The target is 8-oxo-dGTP diphosphatase from the Terrabacteria group.

Target sequence: MELVSILEVLNAEAARDSVQQLVVGAVVQHDDKVLLLQRPEEDFMGGIFELPSGKVEAGEALDAALIREVKEESGLDVAAIRDYLGSFDYTSGSGKKSRQFNFAVDVAASGPIELQEHDAYTWTALVEEPPVTDAVKNVLSKYRKLRS

Starting minibinder sequence: QLLGEPRRLTEAEARRAVEVMRARPGYAESAEFLARRVAAGALPAALRVARDPESPDPDVLTLVVQPRSGSSPYDIPPLRLQ

All structures and binding outcomes here are computed predictions, not measurements.

What happens with P73L and P77S, in a binder loop where Pro73 rests on target Tyr90 and Pro77 grazes the target around Ser92? Computed binding goes down, and the starting sequence remains the working design. The mutant cannot be placed reliably, so contacts offer no explanation; the rigid prolines may help shape the loop.

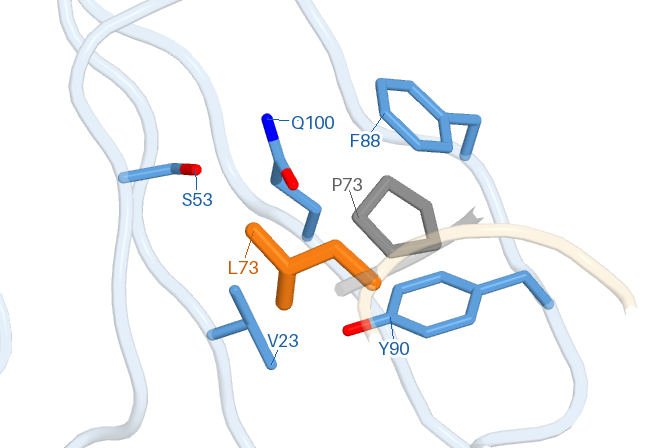
P73L near target Phe88, Tyr90 and Gln100, with the old side chain gray, the new one orange and target residues blue. Dashes in these pictures mark polar contacts in a single prediction; a bond that most other predictions lack is treated as absent in the text.

How about F33W and R37K in the binder's second helix, where Phe33 lies against target Phe44 and Met45, and Arg37 forms a salt bridge with target Glu41? This mutant ranks far better and becomes the working design. Trp33 keeps the old contacts, adds target Asp43 and Gly46, and hydrogen-bonds to the Gly46 backbone, while Lys37 preserves the salt bridge. The larger indole ring and its hydrogen-bond donor are the likely reason, though neither mutation is tested alone.

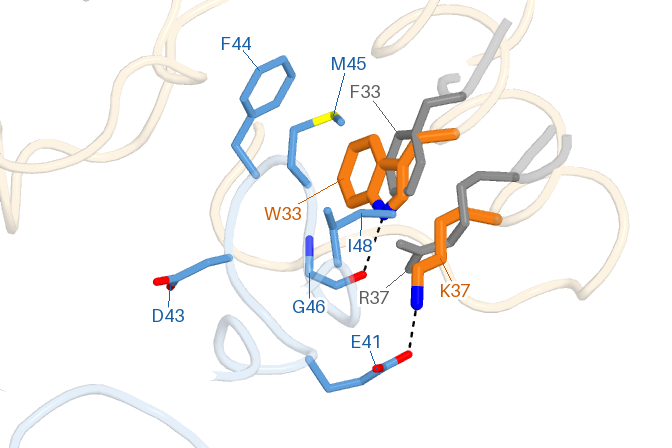
F33W and R37K beside target Glu41, Phe44, Met45 and Gly46.

Binder Asp75 only brushes the target, and Pro77 now sits on target Thr91, so what do D75E and P77D do? They are predicted to weaken binding. Glu75 reaches target Ser92 and hydrogen-bonds to the Gly93 backbone, but Asp77 hardly engages, and binder Met21 and Tyr74 lose their packing on target Phe44 and Glu50, respectively. Those losses seem to outweigh the new bond.

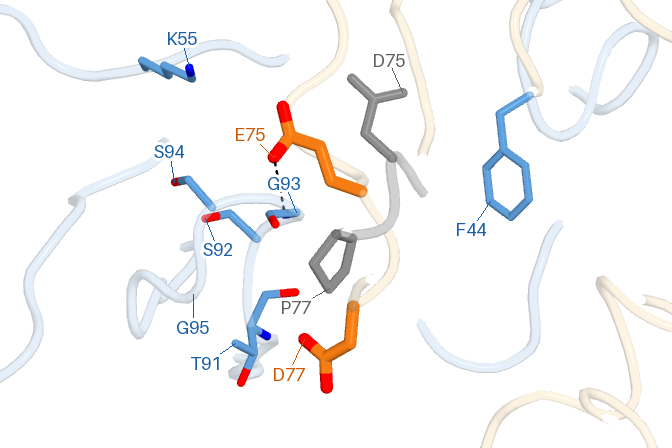
D75E and P77D near target Thr91, Ser92 and Gly93.

What if the same loosely placed aspartate and the proline on target Thr91 change through D75Y and P77N? The mutant scores far below the working design. It has no dependable pose to interpret, although removing Pro77 again accompanies a setback.

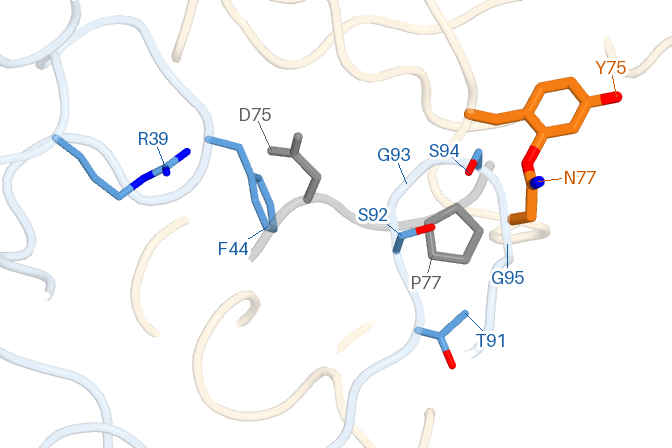
D75Y and P77N, laid onto the earlier design's pose, near target Phe44, Thr91 and Ser92.

Where do S30Y and S71T lead, given that binder Ser30 touches target Phe44 and Ser71 skims target Ser53 to Lys55? Computed binding goes up, and both mutations join the working design. Tyr30 covers target Phe44 and Met45, and binder Trp33 trades target Asp43 for Ile48, while Thr71 stays peripheral. Fuller burial of this hydrophobic patch is the plausible cause, though the two mutations are not separated.

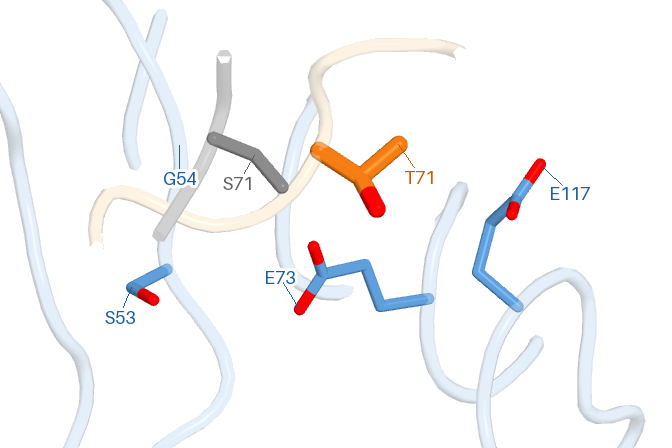
S71T near target Ser53 and Gly54.

Binder Tyr74 lies against target Arg39, Glu50 and Thr133, hydrogen-bonding to the threonine, while Asp75 makes only glancing contact. What follows from Y74F and D75E? The mutant ranks about the same and is not kept. Phe74 loses the hydrogen bond but settles against target Met45, Tyr90 and Thr133, and Glu75 remains marginal. Nonpolar packing may make up for the missing hydroxyl.

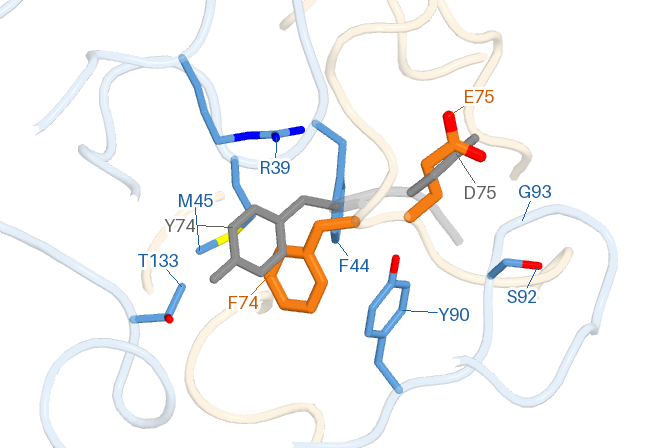
Y74F and D75E among target Met45, Tyr90, Ser92 and Thr133.

Binder Glu29 touches target Thr133 and Asp134, bonding to the aspartate's backbone despite their like charges, and Ser69 has no stable partner. How do E29L and S69N fare? Predicted binding weakens sharply. Leu29 finds target Met45, Ile48 and Thr133, and Asn69 barely reaches the target. The Asp134 bond is gone, as is a backbone bond between binder Ala45 and target Glu42, suggesting that these links matter more than relief from repulsion.

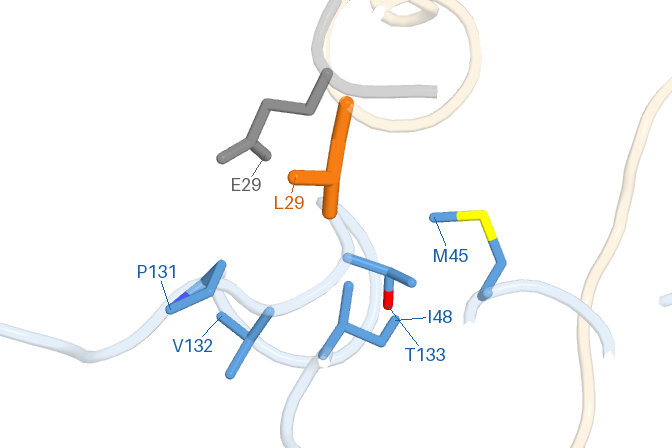
E29L near target Met45, Ile48 and Thr133, with the old binder laid onto the new pose.

What about Y30L and R68D, with binder Tyr30 on target Phe44 and Met45, and Arg68 lacking any lasting contact? The mutant ranks far worse. Leu30 touches the same pair and Asp68 stays free, but the binder shifts and its Glu29 lets go of target Asp134. Either the lost ring or the added negative charge near an acidic target loop could contribute.

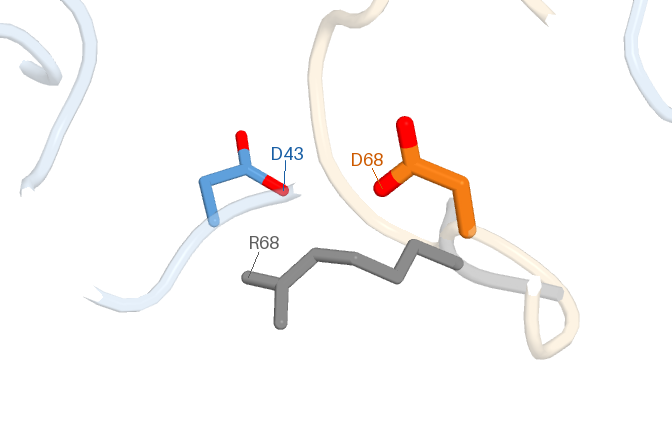
R68D near target Asp43, with the old binder laid onto the new pose.

And if that tyrosine on target Phe44 and Met45 changes through Y30E, alongside L43I at a binder leucine that grazes target Glu42? Computed binding goes down. Both new residues keep the old partners, but binder Pro73 leaves target Tyr90, and Tyr74 leaves target Arg39 and Glu50. A carboxylate is probably a poor cover for a hydrophobic patch.

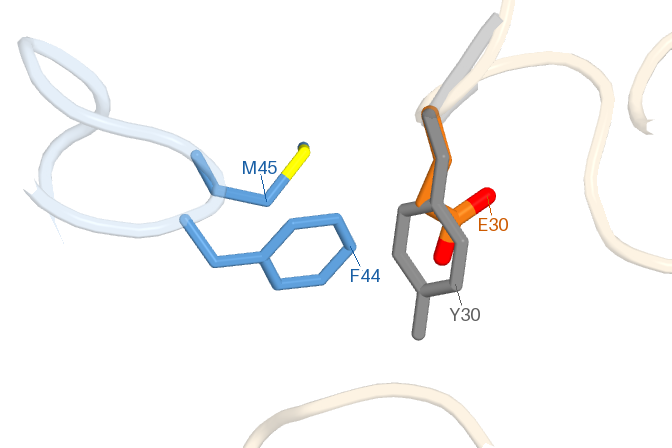
Y30E beside target Phe44 and Met45.

Do M21V and T71R matter, when binder Met21 only brushes target Phe44 and Thr71 only brushes target Gly54? They are predicted to weaken binding greatly. Val21 has no steady partner, and Arg71 forms a salt bridge with target Glu73, while contacts with target Glu42, Tyr90 and Asp134 are lost. The new bridge may draw the binder away from more useful interactions.

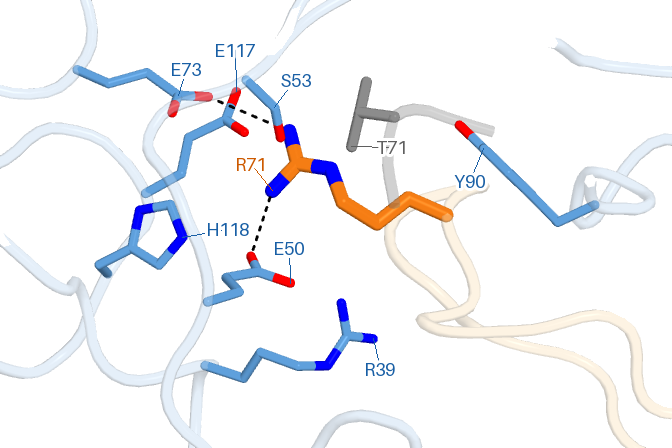
T71R near target Glu50, Glu73 and Glu117, with the old binder laid onto the new pose.

Binder Ser72 hydrogen-bonds to target Arg39 and Glu50, and Pro77 rests on target Thr91 and Gly93. What comes of S72N and P77I? The mutant scores far below the working design. Asn72 holds neither bond, Ile77 moves onto target Phe44, and the pose changes. The loop may depend on serine's small hydroxyl, proline's stiffness, or both.

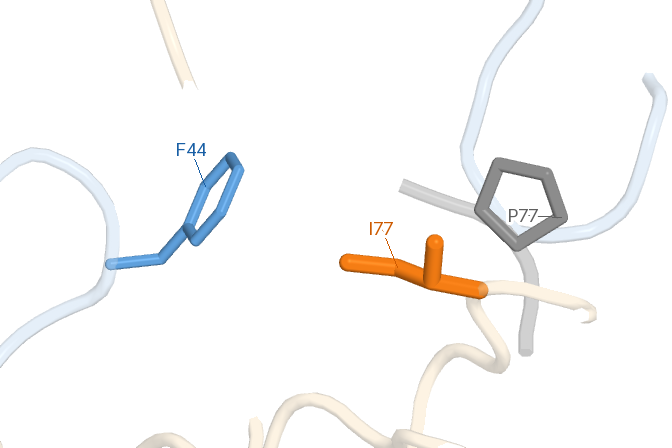
P77I beside target Phe44, with the old binder laid onto the new pose.

What do K37R and Y74R bring, replacing the lysine paired with target Glu41 and the tyrosine against target Arg39, Glu50 and Thr133? Computed binding is essentially unchanged, so the working design stands. Arg37 retains the salt bridge and adds a bond to the Glu41 backbone, while Arg74 lies on target Tyr90. Both positions may be tolerant, or a gain at one may offset a loss at the other.

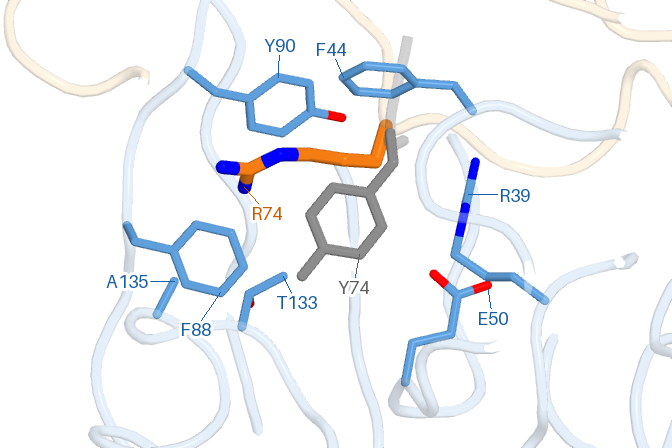
Y74R among target Arg39, Glu50, Tyr90 and Thr133.

Binder Pro44 and Ala45 both touch target Glu42, the alanine also through backbone hydrogen bonds. How does a mutant with P44H and A45N compare? It ranks worse. His44 and Asn45 only skim the target, and those bonds disappear. Compact side chains probably help this stretch of backbone approach closely.

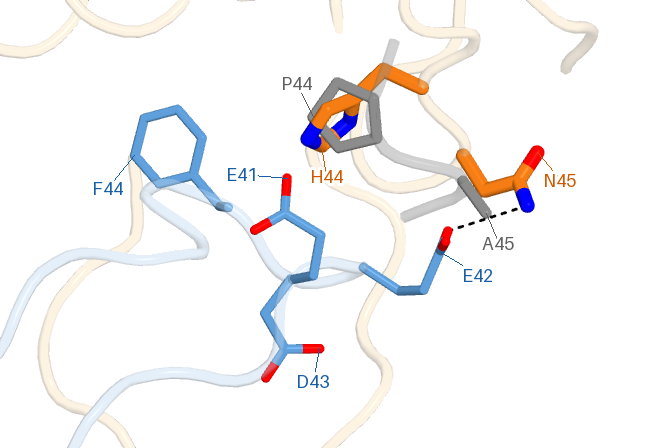
P44H and A45N along target Glu41, Glu42 and Asp43.

What of A46Y and P73Y, where binder Ala46 pairs backbones with target Glu42 and touches Asp43, and Pro73 meets target Tyr90? Computed binding goes down steeply. No trustworthy pose emerges, so crowding by the rings or a change in loop shape is only a guess.

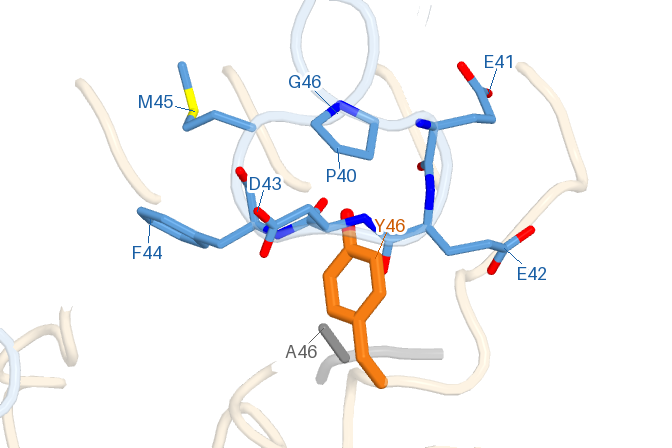
A46Y, laid onto the earlier design's pose, near target Glu42, Asp43 and Phe44.

With binder Glu29 beside target Asp134 and Lys37 bridging to target Glu41, what happens when E29R and K37E reverse both charges? The mutant ranks far worse, and its position on the target is uncertain. Arg29 might suit the aspartate's charge, but it cannot accept a backbone hydrogen bond as glutamate can, and Glu37 would presumably repel target Glu41.

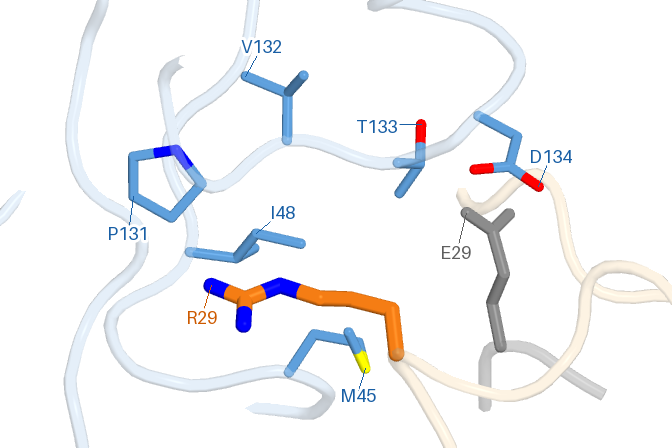
E29R near target Thr133 and Asp134.

How do L43Q and I76K play out, with binder Leu43 at the edge of target Glu42 and Ile76 against target Phe44? They are predicted to weaken binding by a wide margin. Gln43 has no stable contact, and Lys76 leaves the phenylalanine to hover near target Thr91 to Gly93. Removing part of the nonpolar enclosure of Phe44 is a likely cause.

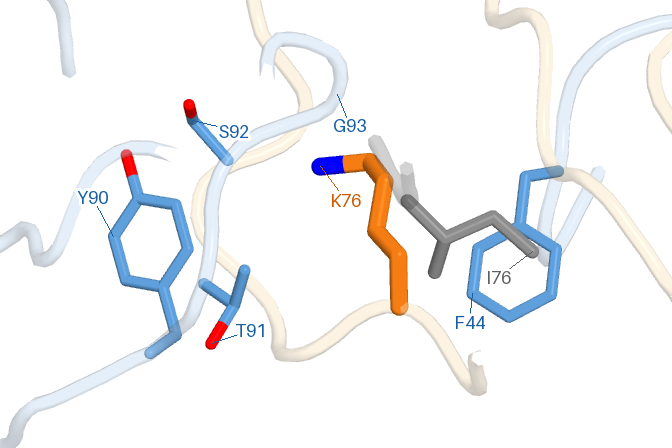
I76K near target Phe44, Thr91 and Ser92.

The best design overall carries S30Y, F33W, R37K and S71T. It ranks far better than the start, and its interface is predicted with confidence.

Final sequence: QLLGEPRRLTEAEARRAVEVMRARPGYAEYAEWLARKVAAGALPAALRVARDPESPDPDVLTLVVQPRSGTSPYDIPPLRLQ

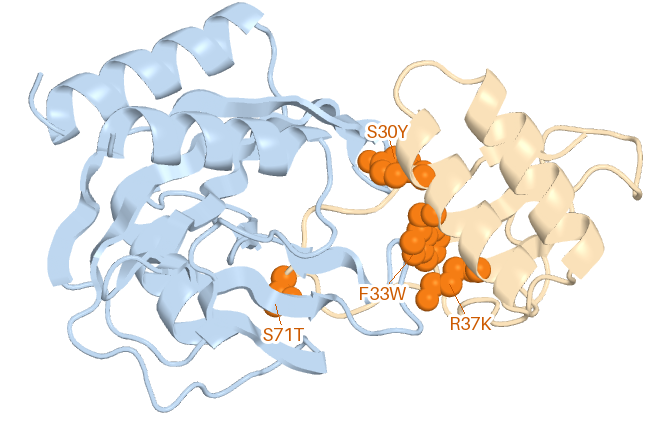
The final complex, with the target pale blue, the binder pale orange and side chains that differ from the start as orange spheres.

So what does this target want? The predictions favor a hydrophobic enclosure for target Phe44, built from binder Tyr30, Trp33, Leu47, Val65 and Ile76, with the two large aromatics also covering target Met45. Around it they favor a positive residue at binder position 37 for target Glu41, Glu29 for the backbone of target Asp134, and Ser72 for target Arg39 and Glu50. Small residues at binder positions 45 and 46 appear to suit backbone pairing with target Glu42, while position 74 seems more permissive.

The predictions disfavor charges at binder positions 30 and 76, replacement of binder Pro44, Pro73 or Pro77, and new peripheral contacts gained at the cost of established ones. Because the mutations all come in pairs, each preference for a single position remains an inference.